Designing a minibinder for a DUF5753 domain-containing protein

The target is a DUF5753 domain-containing protein from Streptomycetaceae.

Target sequence: MTLGSATRVFVVAAWGEGVNLTNGSTSDLTELAVAASAWHAGVSLAKLGDVAPFLEVSAMALAHQRGPDHAVAEKWRRYLEPGHRLDLQMIRAAHAEPRLRMLFPSTSHGSLHFSRCTGWPFSRDVSAICPLGDGRYAVRHRGEEFSLEPSYSAEEAAASVVARMPASWGPAIAGTDHDLRDRES

Starting binder sequence: DDLDVRPVIVSADGDAPVLAVFDSDGRLLLVLPADDDVRYRISPDPDRLRLRLISPDGRSLEITIIDR

In silico complex, binder last:
């Protein structure tokens, strides 16, 4: 058995309202102390990234800090960028619906979900759009067994999701599904 | 299993109190500001220590110490 030399690594993550705000790692105790002191002093995320460069403060984290409407817009911007593996026909069709682009999108196993809150755990009461291949889509409704029928175009699927959304549902809120449920109680 | 730590709150004259974390050998691992708003939790995992600094607004900074 060969023993390696000990290396101490400090893995740092910050969280708020169900969102990862920053993360990074360092073996430098001085870098860590600067980050912790700035955090304790309550500096903004942008300033934290400036004084502790080992920490990544993403555009998504900054968008969350600015408010839920900014987080929603940033998430859609990322999904609409070319060069990722997402189904752009589905994404564009969903984004074209005014009531869907106000929600926080997420993907799971190629299906597009819409959350009424921006932090995890996400809400799951909005129907999901599921690609079937060949430009066809299914819609998975909450509380119903998944069915491959009816099959929709992307635009029809997005419209079907909206048609089942109660009129009282507005833009996504900051926070988690628990926060959403508390507000609706 | 060799990472056993002792958090100690230390105050020097004229300075804000600090949280000092020591390993089982008495080596200083980490120094953080400490006040009424600082909370921490020590992981029982012998391969790592986790500290969580919770602000009044519910945000948290989590520091995981990993020795190799």
């Amino acid at each position: 058995m060969t023993l390696g030399s000990a290396t101490r690594v400090f893995v740092v993550a910050a969280w708020g309202e169900g969102v990862n705000l920053t993360n990074g790692s360092t073996s430098d105790l001085t870098e860590l102390a600067v980050a912790a002191s700035a955090w304790h002093a309550g500096v903004s995320l942008a300033k934290l990234g400036d004084v502790a460069p080992f920490l990544e403060v993403s555009a998504m984290a900054l968008a969350h800090q600015r408010g839920p409407d900014h987080a929603v817009a940033e998430k859609w911007r990322r999904y609409l960028e070319p060069g990722h593996r997402l189904d752009l026909q589905m994404i564009r069709a969903a984004h074209a619906e005014p009531r869907l682009r106000m929600l926080f999108p997420s993907t799971s196993h190629g299906s597009l979900h819409f959350s009424r809150c921006t932090g995890w755990p996400f809400s799951r009461d909005v129907s999901a759009i599921c690609p079937l291949g060949d430009g066809r889509y299914a819609v998975r409704h909450r509380g119903e067994e998944f069915s491959l029928e009816p099959s929709y175009s992307a635009e029809e699927a997005a419209a079907s999701v909206v048609a089942r959304m109660p009129a009282s549902w507005g833009p996504a809120i900051a926070g988690t599904d628990h926060d959403l449920r508390d507000r609706e109680s | 299993d060799d990472l056993d730590v002792r958090p100690v709150i230390v105050s020097a004259d004229g300075d804000a109190p600090v949280l000092a974390v020591f390993d089982s050998d008495g080596r200083l691992l980490l120094v953080l500001p400490a006040d009424d708003d600082v909370r921490y939790r020590i992981s029982p995992d012998p391969d790592r220590l986790r500290l969580r600094l919770i602000s009044p607004d519910g945000r948290s900074l989590e520091i995981t110490i990993i020795d190799r």

All structures and binding effects here come from computation, not measurement.

Trial 1. Problem: Binder L61 rests against target V12, A14, A36 and W39, and binder I65 against target R8 and F10. Would the L61G/I65V variant be expected to outcompete the starting design? Solution: No, plausibly it would lose, so the starting design stays. The variant cannot be placed reliably on the target. Glycine removes a hydrophobic side chain and may loosen the binder's last strand, but the two substitutions are not separated here.

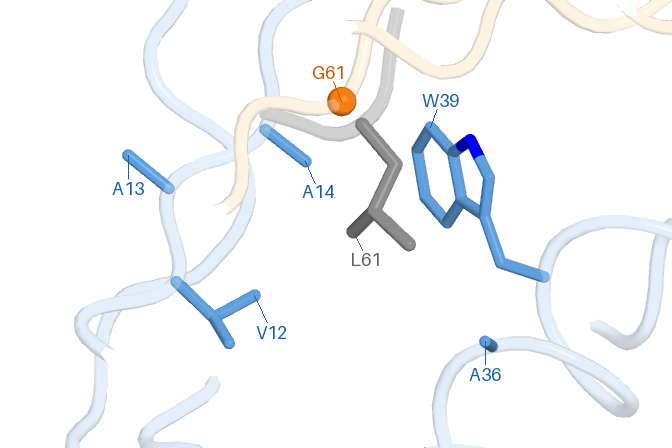
L61G near target V12, A13, A14, A36 and W39, with the old side chain gray, the new one orange and target residues blue. Dashes in these pictures mark polar contacts in a single prediction; the text goes by what most predictions agree on, which may be fewer bonds.

Trial 2. Problem: Binder S55 has no lasting target contact, while binder E62 pairs its backbone with target A13. Would S55E/E62D help or hurt the predicted interaction? Solution: Help, and both substitutions are carried forward. E55 lies against target H40 and hydrogen-bonds to it. D62 keeps the pairing and adds a hydrogen bond to target W15, while binder R59 gains one to the backbone of target W39. These polar contacts probably explain the gain, though neither substitution can be credited alone.

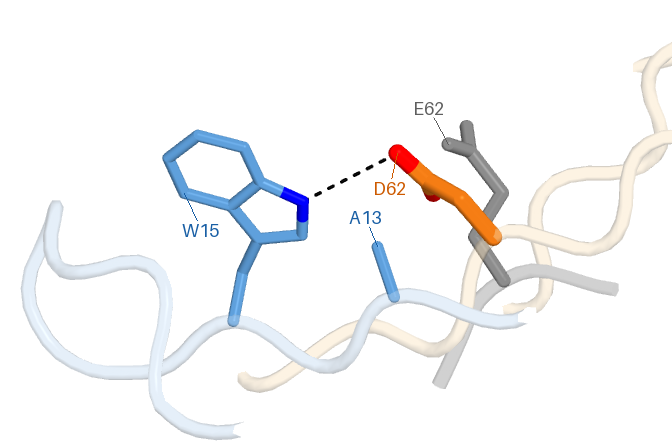
E62D beside target A13 and W15.

Trial 3. Problem: Binder L29 touches target R8, and binder I65 touches target R8 and F10. If we introduce L29I/I65M, does predicted binding go down? Solution: No, it holds steady, and the best design so far is unchanged. I29 only grazes target R8, F10 and L29, while M65 keeps the old partners. These hydrophobic exchanges seem tolerated together.

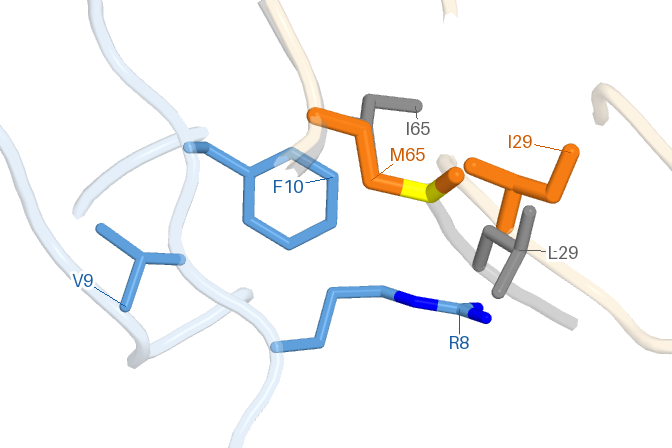
L29I/I65M near target R8, V9 and F10.

Trial 4. Problem: Binder R59 leans on target W39 and hydrogen-bonds to its backbone. With R59M, is modelled binding tightened or loosened? Solution: Loosened, by the look of it, so arginine stays. M59 touches target G16 and W39, but its side chain cannot donate a hydrogen bond, which is the likely cost.

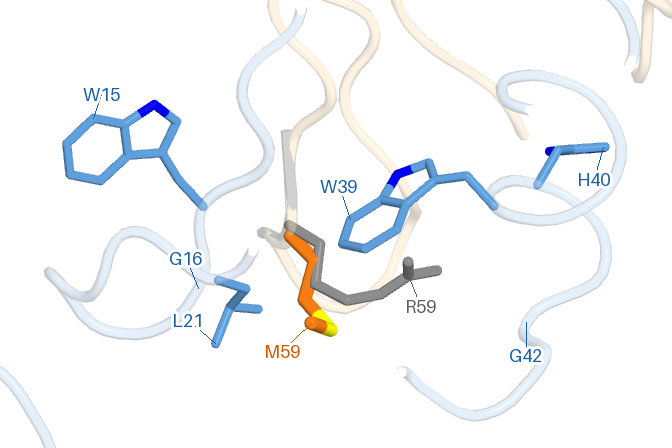
R59M among target W15, G16, L21, W39, H40 and G42.

Trial 5. Problem: The backbone of binder S60 hydrogen-bonds to target W15 and W39. Is S60T predicted to be affinity-enhancing, affinity-reducing or neutral? Solution: Neutral, and it is not adopted here. T60 still pairs with target W15, although the bond to target W39 is absent. Because this position binds through its backbone, an extra methyl group may matter little.

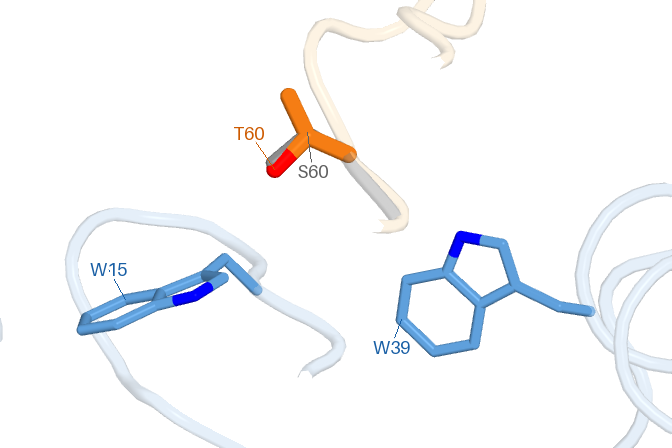
S60T beside target W15 and W39.

Trial 6. Problem: Binder V38, in a loop, brushes target H40; binder S60 bonds to target W15 and W39; binder I65 meets target R8 and F10. Would V38T/S60T/I65V be expected to outcompete the best design so far? Solution: Yes, plausibly it would, and all three are kept. T38 has no stable contact, while T60 and V65 retain their partners. The backbone of binder L28 now bonds to target R8, binder L32 meets target L32, and binder P33 trades target A36 and H40 for A33. The gain may reflect this resettling, with no single substitution shown to cause it.

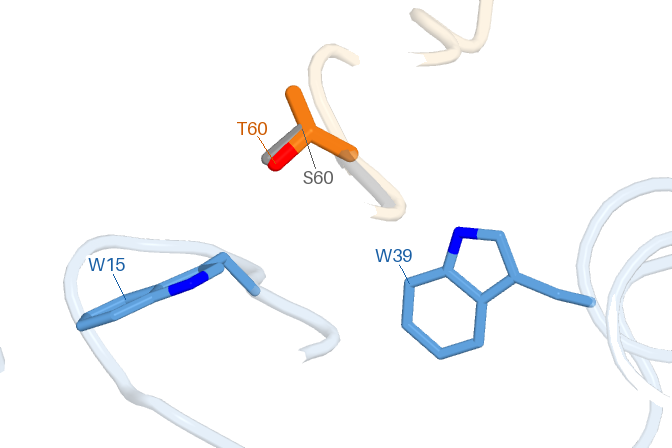
S60T with target W15 and W39.

Trial 7. Problem: Binder L30, in the third strand, sits against target F10. Would L30V help or hurt the predicted interaction? Solution: Help, so it joins the best design so far. V30 still touches target F10, binder V31 now reaches target L29, and binder P33 regains target A36. Valine is smaller and suits strands, which may let this one settle against the target's helix.

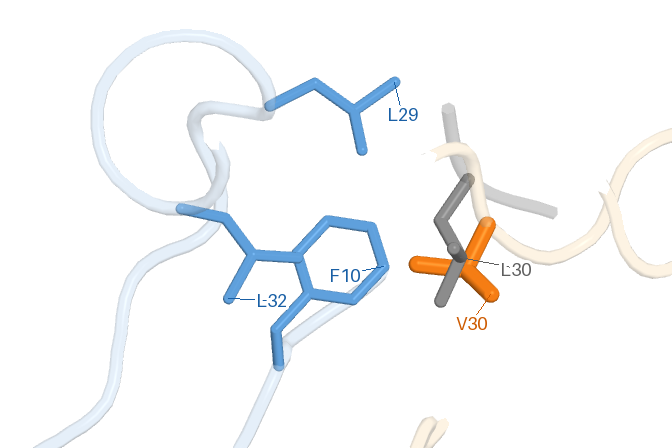
L30V near target F10, L29 and L32.

Trial 8. Problem: Binder L61 nestles among target V12, A14, A36 and W39, and binder R68 pairs its backbone with target T7. If we introduce L61Q/R68K, does predicted binding go down? Solution: Yes, it drops sharply, and the pair is discarded. Q61 hydrogen-bonds to the backbone of target A36 but leaves target V12 and A14, and some third-strand contacts disappear. K68 keeps the pairing and touches target V9. The likelier culprit is a polar amide in position 61's hydrophobic surroundings.

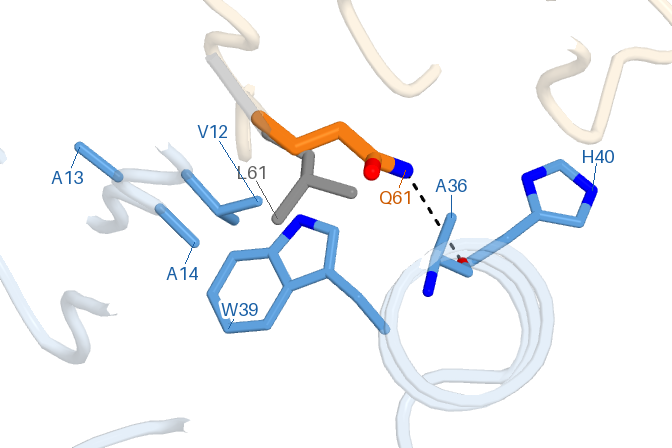
L61Q among target V12, A13, A14, A36, W39 and H40.

Trial 9. Problem: Binder D47, in a loop, and L53, in the fifth strand, have no persistent target contacts. With D47N/L53M, is modelled binding tightened or loosened? Solution: Greatly loosened, by the look of it, so neither is kept. M53 reaches target H40. Binder L28 and L29 lose their backbone bonds to target R8, and binder V30 moves from target F10 to L32. Methionine may nudge the binder out of position, though D47N could contribute.

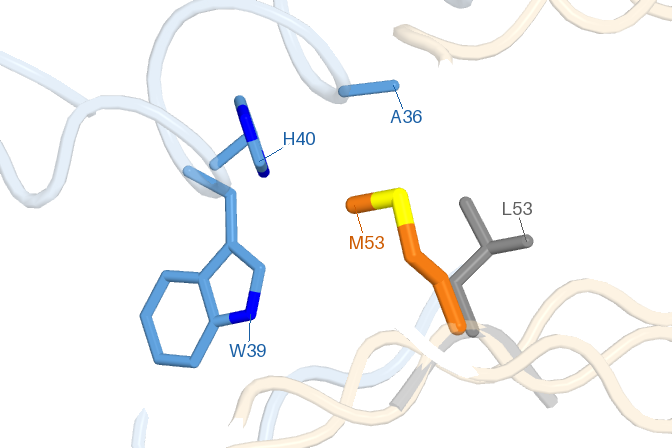
L53M near target A36, W39 and H40.

Trial 10. Problem: Binder D35, in a loop, hydrogen-bonds to target H40, and binder I63 lies against target F10 and L32. Is D35S/I63V predicted to be affinity-enhancing, affinity-reducing or neutral? Solution: Affinity-reducing, and it is set aside. S35 hardly reaches the histidine, V63 keeps both partners, and some third-strand contacts are lost. Either the missing hydrogen bond or thinner packing from valine could be responsible.

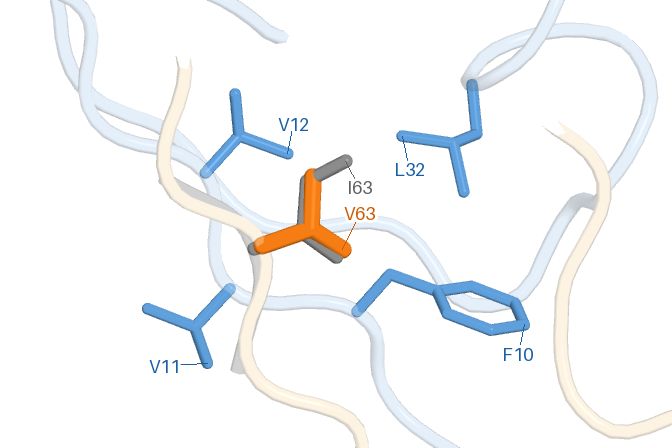
I63V near target F10, V11, V12 and L32.

Trial 11. Problem: Binder D35 bonds to target H40, whereas binder D47 and L53 lack regular target partners. Would D35S/D47N/L53M be expected to outcompete the best design so far? Solution: No, plausibly it would lose. S35 only skims target H40, while M53 presses on target A36 and H40. Binder D23 gains a salt bridge to target R8, but the backbone bonds to that arginine vanish again, as does binder V30's contact with target F10. This suggests the same displacement as in trial 9.

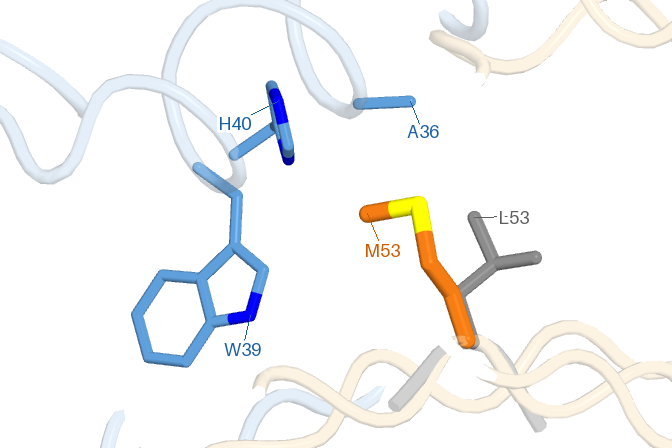
L53M beside target A36, W39 and H40.

Trial 12. Problem: Binder R59 holds target W39 through packing and a hydrogen bond to its backbone. Would R59F help or hurt the predicted interaction? Solution: Hurt, so arginine stays. F59 spreads over target G16, E17, L21 and W39 but cannot make the hydrogen bond, and third-strand contacts rearrange. As with methionine, broader packing appears not to replace that bond.

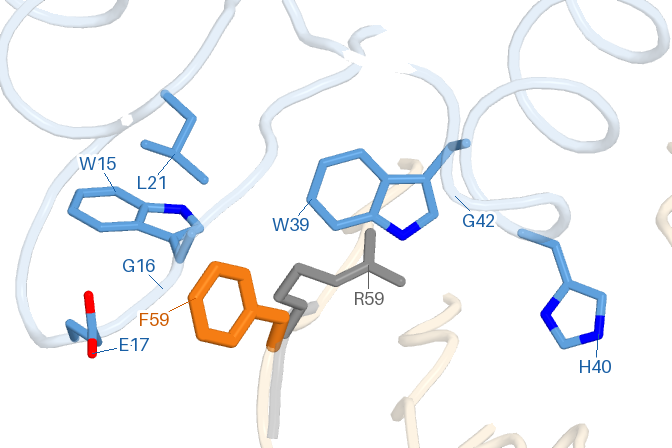
R59F among target W15, G16, E17, L21, W39, H40 and G42.

Trial 13. Problem: Binder D35 hydrogen-bonds to target H40. If we introduce D35S alone, does predicted binding go down? Solution: No, it holds steady, and the best design so far stands. S35 has no lasting target contact, so the bond looks dispensable. By inference, I63V is the likelier cause of the loss in trial 10.

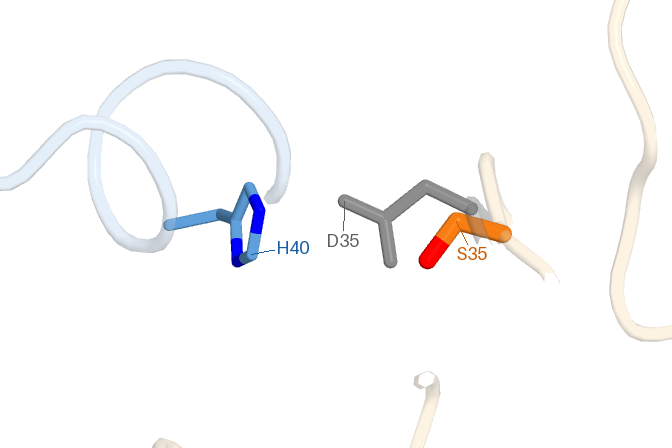
D35S beside target H40.

Trial 14. Problem: Binder D35 bonds to target H40, and the binder's terminal R68 pairs with target T7. With D35S/R68Q, is modelled binding tightened or loosened? Solution: Seemingly neither, and the pair is not adopted. S35 again lets go of the target, while Q68 preserves the backbone pairing and touches target V9. Position 68 appears tolerant, which strengthens the suspicion of L61Q in trial 8.

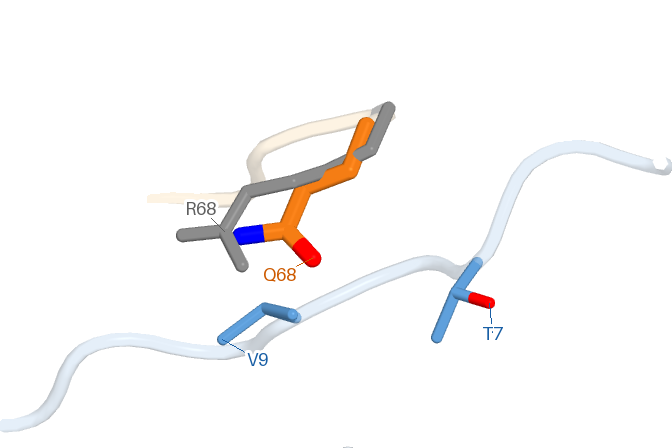
R68Q beside target T7 and V9.

Trial 15. Problem: Binder P33 rests on target A33 and A36, and binder E55 touches and hydrogen-bonds to target H40. Is P33I/E55Q predicted to be affinity-enhancing, affinity-reducing or neutral? Solution: Strongly affinity-reducing, so both are dropped. I33 contacts target S37 and H40 instead, and Q55 only brushes target W39 and H40. Binder R27 also comes near target R8, another positive charge. Losing the glutamate's bond and the proline's fit against the helix may both matter.

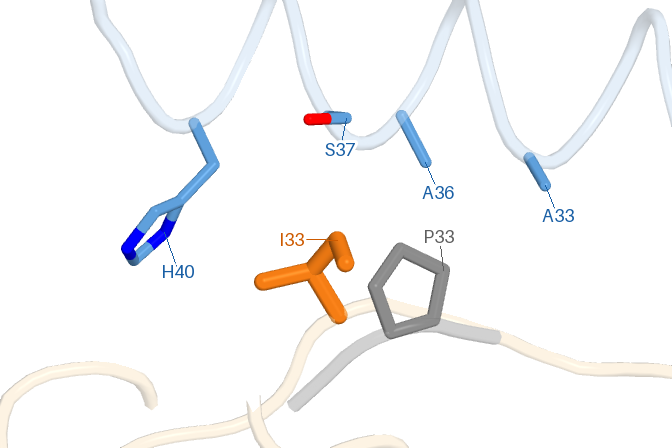
P33I near target A33, A36, S37 and H40.

Trial 16. Problem: Binder L53 makes no sustained contact with the target. Would L53M alone be expected to outcompete the best design so far? Solution: No, plausibly it would lose. M53 meets target A36 and H40. Despite new contacts elsewhere, binder L29 loses its backbone bond to target R8, and binder V30 and V31 leave target F10 and L29, respectively. Methionine's longer reach apparently suffices to shift the interface.

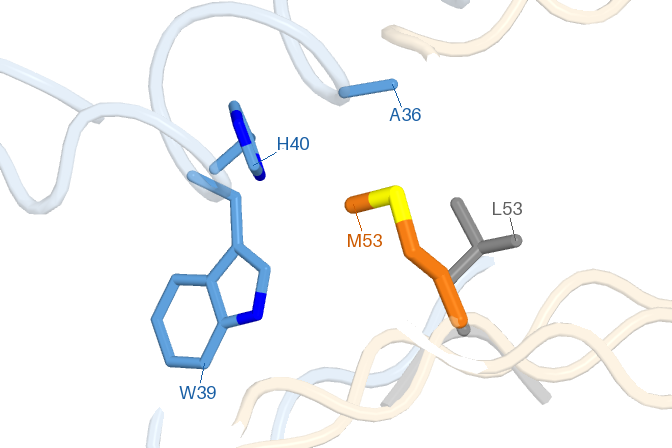
L53M with target A36, W39 and H40.

Trial 17. Problem: The backbone of binder L29 hydrogen-bonds to target R8, and binder E55 bonds to target H40. Would L29K/E55Q help or hurt the predicted interaction? Solution: Hurt, by a wide margin, so neither is kept. K29 retains the backbone bond but puts a positive charge beside target R8. Q55 turns from target H40 to W39, while binder R59 and T60 lose their bonds to that tryptophan and binder D62 loses its bond to target W15. Both repulsion and a disturbed polar network are plausible causes.

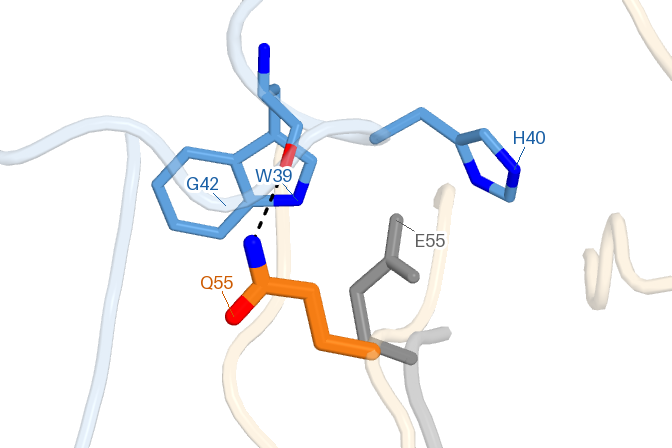
E55Q near target W39, H40 and G42.

The best design overall comes from trial 7. It carries L30V/V38T/S55E/S60T/E62D/I65V and is predicted to bind far better than the starting design.

Final binder sequence: DDLDVRPVIVSADGDAPVLAVFDSDGRLLVVLPADDDTRYRISPDPDRLRLRLIEPDGRTLDITVIDR

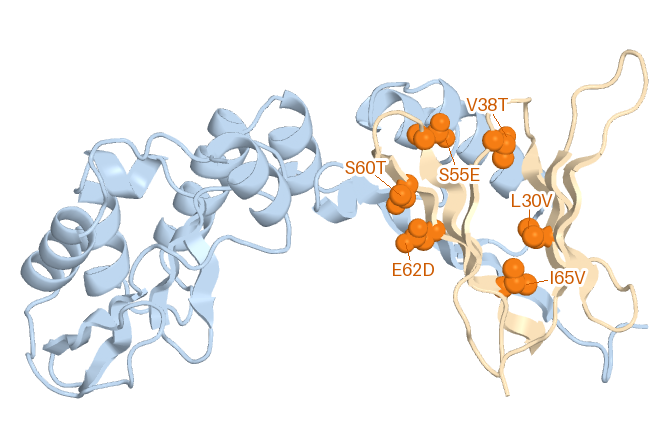
The final complex, with the target pale blue, the binder pale orange and side chains that differ from the start as orange spheres.

The predictions favor a binder whose last strand pairs, through the backbones of positions 60, 62, 64, 66 and 68, with the target strand from W15 to T7. Between these, they favor hydrophobic side chains: leucine at 61 against target V12, A14, A36 and W39, and probably isoleucine at 63 against target F10 and L32. Valine suffices at binder position 65, and binder D67 forms a salt bridge with target R8.

Around target W39, H40 and W15, they favor hydrogen-bonding side chains: binder R59, and the acidic E55 and D62, which are introduced together. In the binder's third strand, they favor a compact V30 on target F10 and probably P33 against the helix, with the backbones of binder L28 and L29 holding target R8.

Binder positions 35 and 68 look forgiving. The predictions argue against methionine or phenylalanine at 59 and methionine at 53, even though these add packing contacts. On the less direct evidence of combined substitutions, they also disfavor glycine or glutamine at 61, glutamine at 55, and positive charge beside target R8.